# Fitting a nanobody to a nucleotidyl transferase domain

The surface this nanobody covers runs along a helix, across a loop and onto a short strand. It is greasy at one end, where leucine and phenylalanine lie exposed, and mostly acidic further along, with some positive charge in the loop. It belongs to a polymerase nucleotidyl transferase domain-containing protein from Actinomycetota.

Target sequence: MSVDFTTVHTQLANLCEKYGIAELDVFGSVARGDDDAESDIDLLYVLKPGNDIGLEFFGFQEELEDLLGRKVDVVSKEGLHWVIRDQVLEDAQVLYAA

Starting nanobody (VHH, 119 residues): EVQLVESGGGVVQPGGSLRLSCAASGSTSSIRRSYWYRQAAGIERELIATIDRRGMAGAVDSVKGRFTISRDNSENTMYLQMNSLRAEDTGLYYCAASTFRGGKRNKYWGQGTLVTVSS

Backbone model:
């Protein structure tokens, strides 16, 4: 992957804890290793039980962008459209688990 | 550079509706996310709703179900539909937009449009 998540793992974990995230995965071109420097980073999240992130979700996305220095699109794993679900989950790699 | 101009504010009775608009100009293709904030007298600006370029939107619990944020992809305009207005919704409403280019985030603000809910 052109993005090195290991150098920011602690900061990533801190953000996930701040926003009540149980799991964060990368998928798409970054996860497959076929991204370039302009590619968006596609992330999947799972909320901790009982967490209703609401509007804070968009603050999470912004902080992830600030941390990673690239555009980030976050998608709920539970809310994946069935048409793309299998392919997305096949590519996904876990970055953080609570 | 991005410029934002709000419109649609005014005086309305409780239970009424208003539709706010936020027209963007300048480097609008770099806008990543747009926001509505509100500010009551003596209180800090609060984020109330947001929408990204893909149309993913959210709103705070206090306005959820009453306010709907939307955007017109062809006109660089964002809207806030405000229904079932209450006195506590009175305030100055600002639109904002963030850009993210070259690893750097910038945020731009409009001048605000006043909403007064009173009987």
């Amino acid at each position: 992957m052109s993005v090195d998540f290991t150098t920011v793992h602690t900061q990533l974990a801190n953000l996930c804890e701040k926003y009540g995230i149980a799991e964060l995965d990368v998928f798409g071109s970054v996860a497959r290793g076929d991204d370039d420097a302009e590619s968006d980073i596609d992330l999947l999240y799972v909320l901790k039980p009982g967490n209703d992130i609401g509007l804070e979700f968009f603050g999470f996305q912004e902080e992830l962008e600030d941390l990673l220095g690239r555009k980030v699109d976050v998608v709920s794993k539970e809310g994946l459209h069935w048409v793309i679900r299998d392919q997305v989950l096949e590519d996904a790699q876990v970055l953080y688990a609570a | 550079e991005v410029q934002l101009v709000e419109s649609g504010g005014g005086v309305v009775q409780p239970g009424g509706s208003l539709r706010l608009s936020c027209a963007a100009s300048g480097s609008t293709s770099s806008i990543r996310r747009s926001y509505w904030y509100r500010q009551a007298a003596g209180i800090e600006r609060e984020l109330i709703a947001t929408i990204d370029r893909r149309g993913m939107a959210g709103a705070v619990d206090s306005v959820k179900g009453r306010f709907t944020i939307s955007r017109d992809n062809s006109e660089n305009t964002m809207y806030l539909q405000m229904n079932s207005l209450r006195a506590e919704d009175t305030g100055l409403y600002y639109c904002a937009a963030s850009t993210f280019r070259g690893g750097k985030r910038n945020k731009y603000w409009g001048q605000g449009t006043l909403v007064t809910v009173s009987s």

All structures and binding outcomes here are computed, and none has been tested by experiment. Residues are numbered sequentially along each chain, without an antibody numbering scheme. Mutations are always in the binder, whose binding loops are CDR1, CDR2 and CDR3. Each variant is built on, and compared with, the best design so far.

## 1. A57T

Binder A57, in CDR2, only grazes target F58. What is the effect of A57T on binding?

Prediction: None. Threonine makes the same glancing contact, which may be why it matters little. The starting design stays.

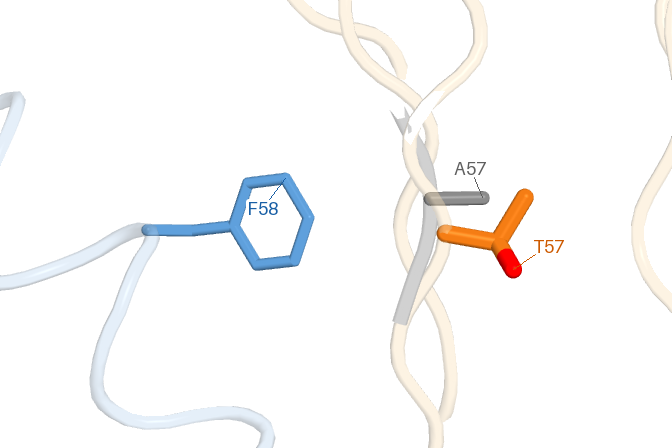
A57T beside target F58, with the old side chain gray, the new one orange and target residues blue. Throughout, dashed lines are the polar contacts of just the one model drawn; the discussion ignores those that don't recur across predictions.

## 2. Y35Q

Binder Y35, in CDR1, hydrogen-bonds to E62 on the target helix. What happens to binding with Y35Q?

Prediction: It increases, and Y35Q is carried forward. Glutamine hardly reaches E62, but binder R33 now lies against that residue and forms salt bridges with target E62 and E65. The gain may be indirect, with the smaller side chain giving arginine access to the acids.

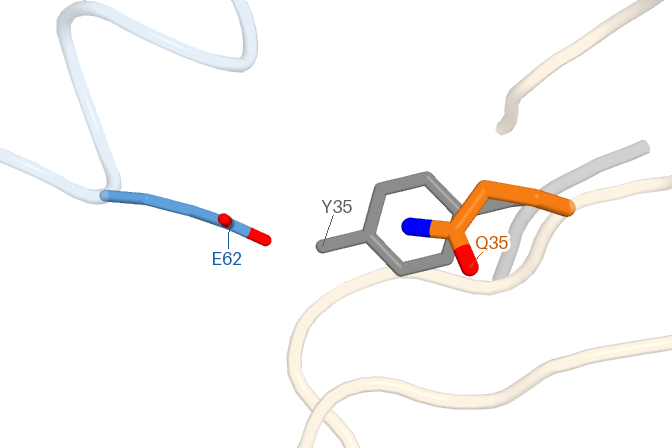
Y35Q next to target E62.

## 3. R33Y

Besides making those salt bridges, binder R33 rests against target F58. Does R33Y strengthen the binder's hold?

Prediction: No, binding gets much weaker. Tyrosine still covers target F58 and E62 and hydrogen-bonds to Q61, but the salt bridges are gone. With this set of neighbors, that seems a poor trade.

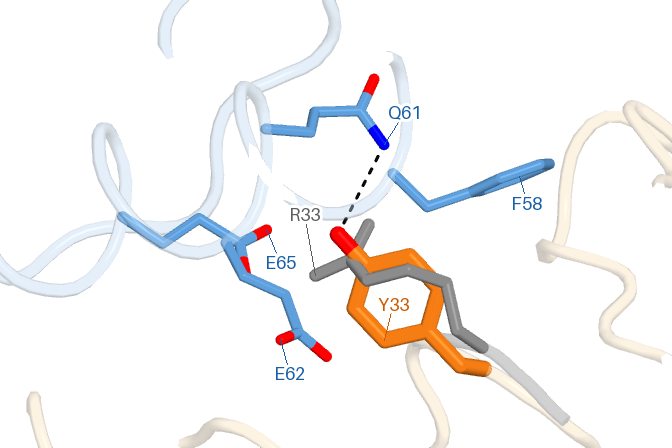
R33Y among target F58, Q61, E62 and E65.

## 4. R32W/R105Y

Binder R32, in CDR1, pairs with target E65 and D73, leans on K71 and hydrogen-bonds to the V72 backbone. Binder R105, in CDR3, pairs with target E62, E65 and D66. Does R32W/R105Y favor binding or disfavor it?

Prediction: It strongly disfavors it. No reliable bound structure emerges. Removing positive charge from an acidic site is a likely cause, though the mutations cannot be judged separately.

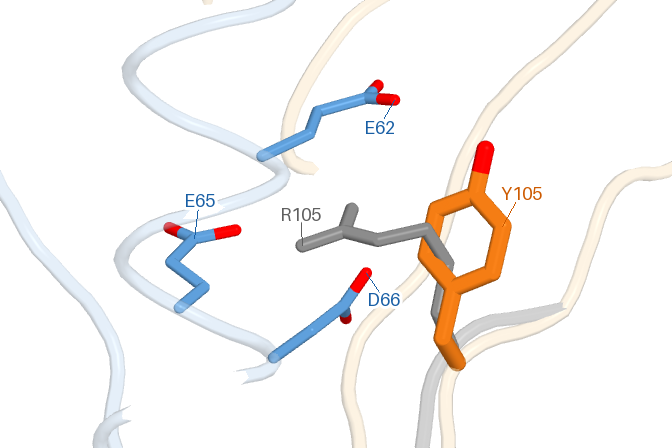
R105Y, laid onto the earlier design's pose, near target E62, E65 and D66.

## 5. F100W

Binder F100, in CDR3, nestles against target E65 and the loop residues G69, R70 and K71. How would you sum up the effect of F100W on binding?

Prediction: A steep decline. The binder can no longer be placed with confidence. Tryptophan's double ring may be too bulky for this spot.

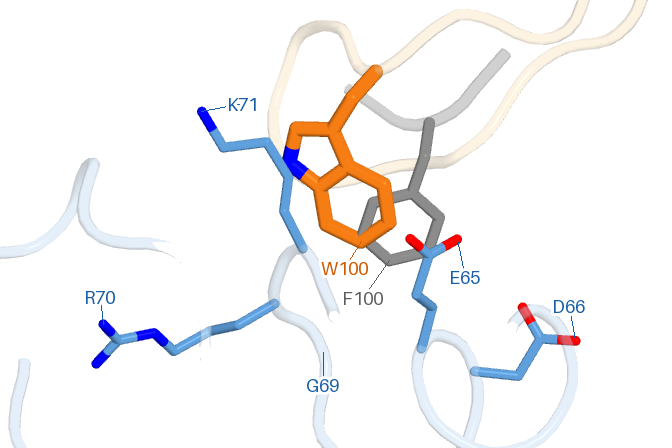
F100W beside target E65, D66, G69, R70 and K71.

## 6. G103N

Binder G103, also in CDR3, just brushes target G69. If we introduce G103N, where does binding go?

Prediction: Sharply down, with no dependable pose. So faint a contact does not explain the result. Glycine allows backbone shapes that other residues resist, and the loop may need one.

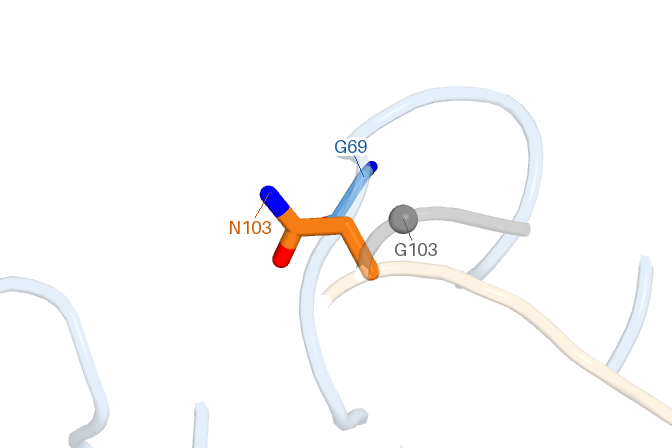
G103N near target G69.

## 7. D52T/A57R/G58M

In the binder's CDR2, D52 sits against target F58, A57 grazes it, and G58 skims target L55 and F58. Does D52T/A57R/G58M tighten the grip?

Prediction: No, it loosens it greatly, leaving the pose uncertain. The long new side chains might crowd the hydrophobic patch, but no single mutation can be blamed.

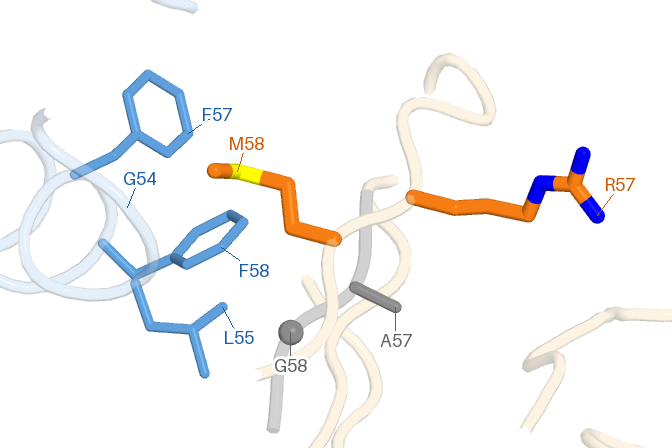
G58M and A57R by target G54, L55, F57 and F58.

## 8. R33G

Binder R33 lies across target F58 and E62 and pairs its charge with E62 and E65. Is R33G favorable for binding or unfavorable?

Prediction: Highly unfavorable. No convincing complex forms in the model. Glycine gives up both packing and charge, suggesting that this position needs a substantial side chain.

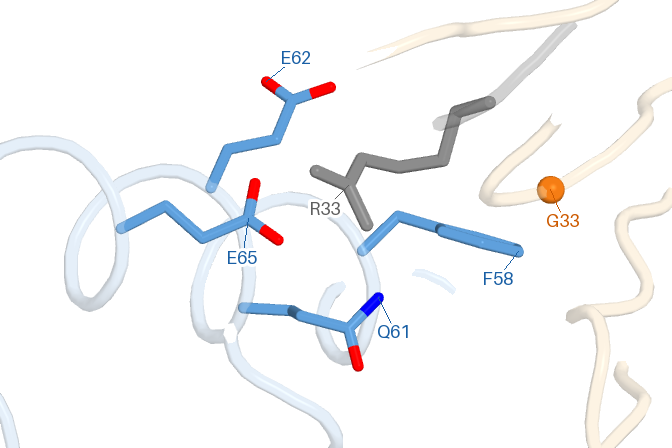
R33G opposite target F58, Q61, E62 and E65.

## 9. R32H/F100L

Binder R32 links target E65 and D73, while binder F100 covers the target loop from G69 to K71. In brief, what does R32H/F100L mean for binding?

Prediction: A large decline, without a trustworthy pose. Histidine is shorter than arginine and mostly neutral, so lost salt bridges are plausible, but this pair alone cannot separate the effects.

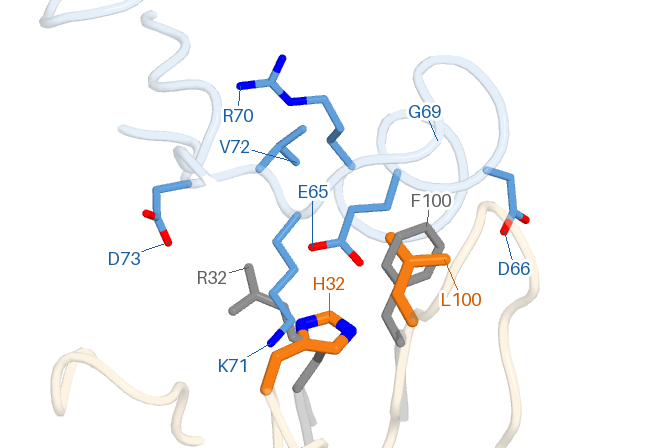
R32H and F100L with target E65, G69, R70, K71 and D73.

## 10. G58N/S98R/R105K

Binder G58 lightly meets target L55 and F58. In CDR3, S98 hydrogen-bonds to target E62, and R105 pairs with target E62, E65 and D66. What becomes of binding with G58N/S98R/R105K?

Prediction: It falls a long way, and the binder's placement is unclear. The variant is more positive overall, so charge alone seems insufficient without a shape that fits.

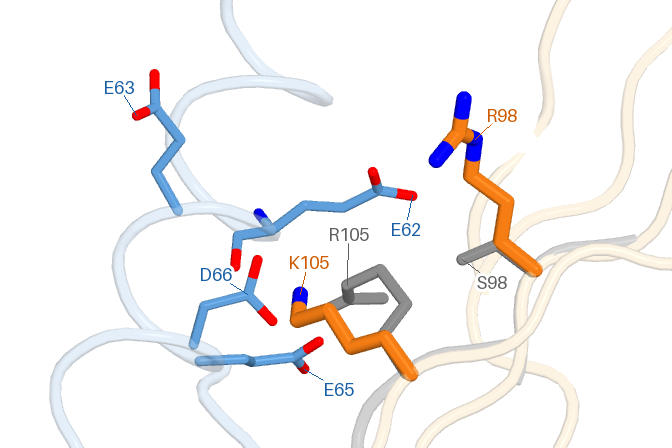
R105K and S98R, laid onto the earlier design's pose, near target E62, E63, E65 and D66.

## 11. G58M

With no side chain, binder G58 scarcely reaches target L55 and F58. Does G58M alone strengthen binding?

Prediction: No, binding gets weaker. Methionine settles against target G54, L55 and F58, so the added contacts do not explain the loss. Perhaps CDR2 benefits from glycine's small size or flexibility.

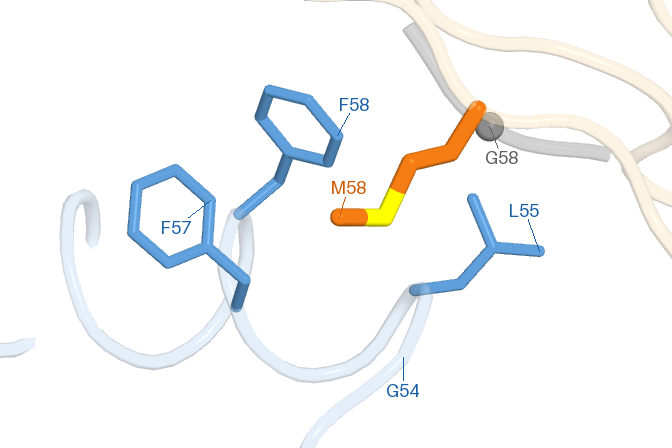
G58M against target G54, L55, F57 and F58.

## 12. M56L

Binder M56, in CDR2, makes marginal contact with target F58. Does M56L help binding or hinder it?

Prediction: Neither, it seems. Leucine rests on target F57, apparently an even exchange of hydrophobic contacts. The best design so far keeps M56.

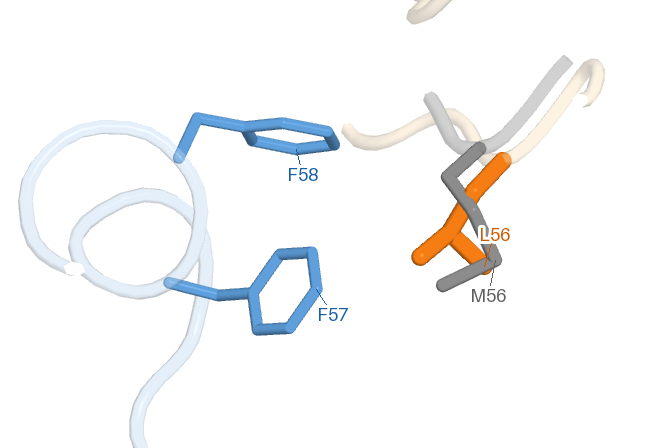
M56L beside target F57 and F58.

## 13. R32Y

Binder R32 reaches from E65 on the target helix to V72 and D73 on the strand. What is the short verdict on binding for R32Y?

Prediction: A severe decline. The model finds no secure placement. Tyrosine can donate a hydrogen bond, but probably cannot stand in for a positive charge between acids.

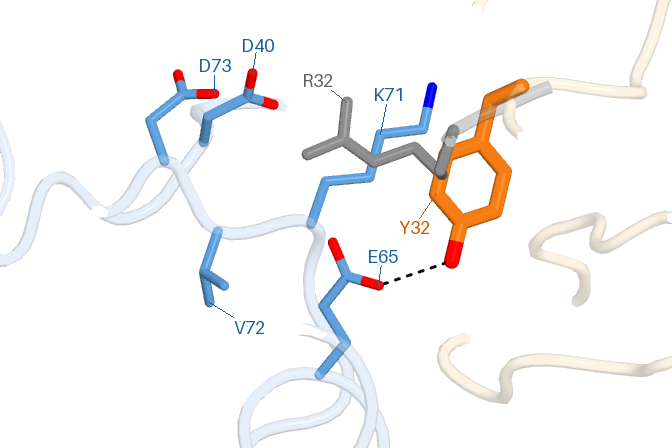
R32Y among target D40, E65, K71, V72 and D73.

## 14. R32H

The same binder arginine forms salt bridges with target E65 and D73. Suppose we make R32H by itself: what happens to binding?

Prediction: It decreases greatly, again with no reliable pose. This mutation alone could account for the outcome of variant 9. Histidine likely lacks the reach and steady charge the site calls for.

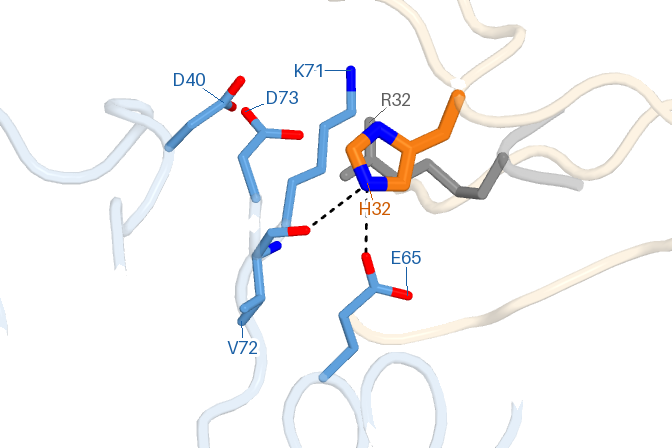
R32H among target D40, E65, K71, V72 and D73.

## 15. R53H/F100L

Binder R53, in CDR2, has no consistent target contact, while binder F100 rests on target E65, G69, R70 and K71. Does R53H/F100L give a firmer hold?

Prediction: Yes, it strengthens binding, and both mutations join Y35Q in the best design so far. H53 hydrogen-bonds to target D73, and L100 keeps the old packing except at G69. Binder D52 also gains a hydrogen bond to target Q61, while binder S98 and R105 lose theirs to target E62. A better-seated CDR2 could explain the gain, though neither mutation is tested alone.

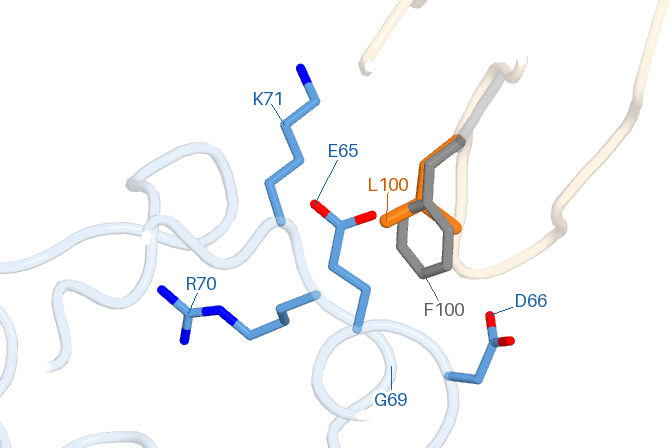
F100L beside target E65, D66, G69, R70 and K71.

## 16. L100Y

Binder L100 now sits against target E65, R70 and K71. Does L100Y favor binding or disfavor it?

Prediction: It disfavors it. Tyrosine reaches target G69 and hydrogen-bonds to the backbone of E65 and R70. Elsewhere, however, binder D52 loses its bond to target Q61, M56 its packing on target F58, and R105 its salt bridge to target E62. Accommodating the hydroxyl may shift the rest of the interface.

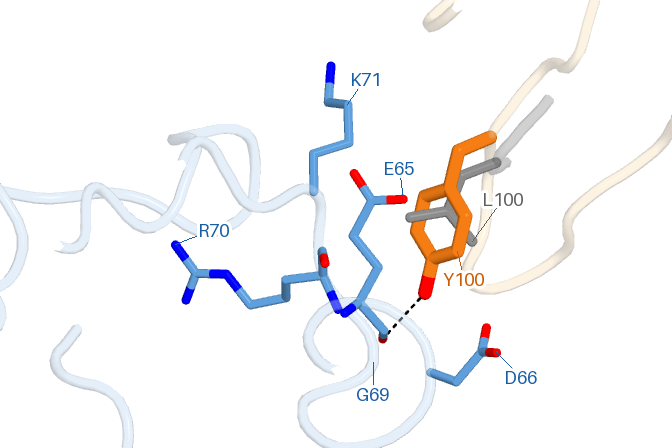
L100Y beside target E65, D66, G69, R70 and K71.

## 17. R105S

Binder R105 lies along target E62 and forms salt bridges with E62, E65 and D66. Put briefly, what is the binding consequence of R105S?

Prediction: A major decline. Serine manages only a hydrogen bond to target D66. It is probably too short, as well as uncharged, to serve this acidic cluster.

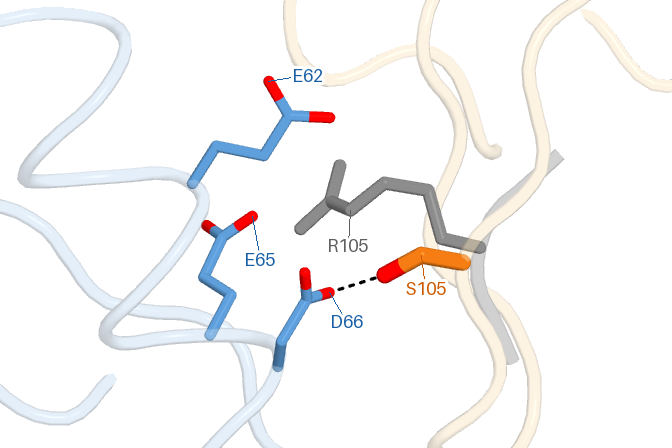
R105S facing target E62, E65 and D66.

## 18. D52I/A59W

In CDR2, binder D52 touches target F58 and hydrogen-bonds to Q61, while binder A59 grazes target L55. How does binding respond to D52I/A59W?

Prediction: It drops steeply, and no credible pose remains. Isoleucine's side chain cannot hydrogen-bond and tryptophan may not fit, so either or both could be responsible.

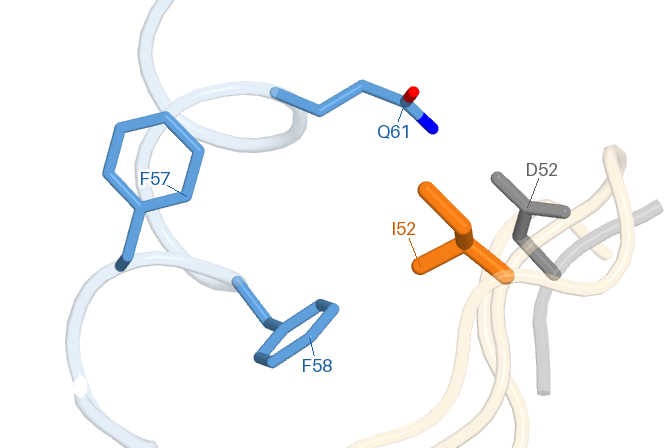
D52I near target F57, F58 and Q61.

## 19. R33Y/Q35Y/L100F

Binder R33 rests on target F58 and E62, bonding to the backbone of the first and pairing with the charge of the second. Binder Q35 has no stable contact, and L100 meets target E65, R70 and K71. Does R33Y/Q35Y/L100F strengthen the hold?

Prediction: Yes, binding strengthens, and all three mutations are kept. Y33 spreads over target F58, E62 and E65 and hydrogen-bonds to Q61 and E65. Y35 regains its bond to target E62, F100 reaches target G69 again, and binder L47 settles on target L55.

R33Y alone fares badly in variant 3, where the binder has Q35 and R53. Here it has Y35 and H53, so the value of Y33 seems to depend on its company. One possibility is that Y35 satisfies target E62 once the arginine is gone.

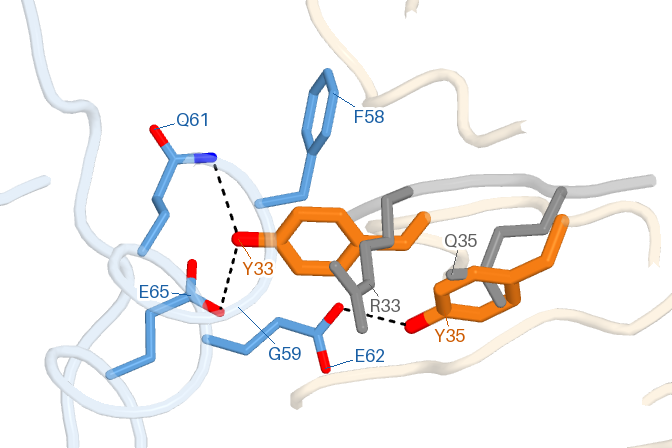
R33Y and Q35Y with target F58, G59, Q61, E62 and E65.

## The best design overall

Variant 19 ranks highest: EVQLVESGGGVVQPGGSLRLSCAASGSTSSIRYSYWYRQAAGIERELIATIDHRGMAGAVDSVKGRFTISRDNSENTMYLQMNSLRAEDTGLYYCAASTFRGGKRNKYWGQGTLVTVSS

Positions 35 and 100 are back to their starting residues, so it differs from the start only by R33Y/R53H. Its predicted binding is far better than the starting design's, and the modelled interface carries moderate confidence.

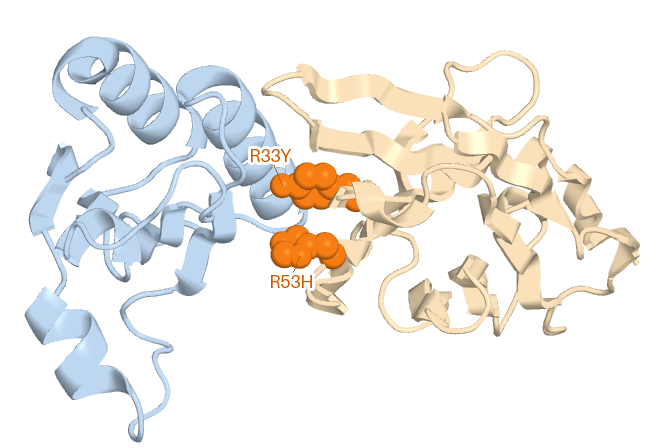
The final complex, with the target pale blue, the binder pale orange and side chains that differ from the start as orange spheres.

## What this target wants from a binder

The predictions favor long, positive side chains facing the acids: binder R32 for target E65 and D73, and binder R105 for target E65 and D66. Every variant that replaces either arginine ranks far lower.

Over the helix, they favor binder Y33 with Y35 in a design that also has H53 bonding to target D73. With Q35 and R53, arginine is preferred at binder position 33, so these positions are best chosen together. Against the target loop, binder position 100 suits phenylalanine or leucine, whereas tyrosine and especially tryptophan fare worse.

At the hydrophobic end, the model has binder T50, D52 and M56 covering target F58, and framework residues L47 and V60 covering target L55. Binder D52 and R54 add polar links to target Q61, and R54 also pairs with target D73. Modest swaps such as A57T and M56L are predicted to be neutral. The predictions favor keeping binder G58 and G103, and argue against stripping the side chain from position 33 or adding bulk to CDR2 simply to make more contact.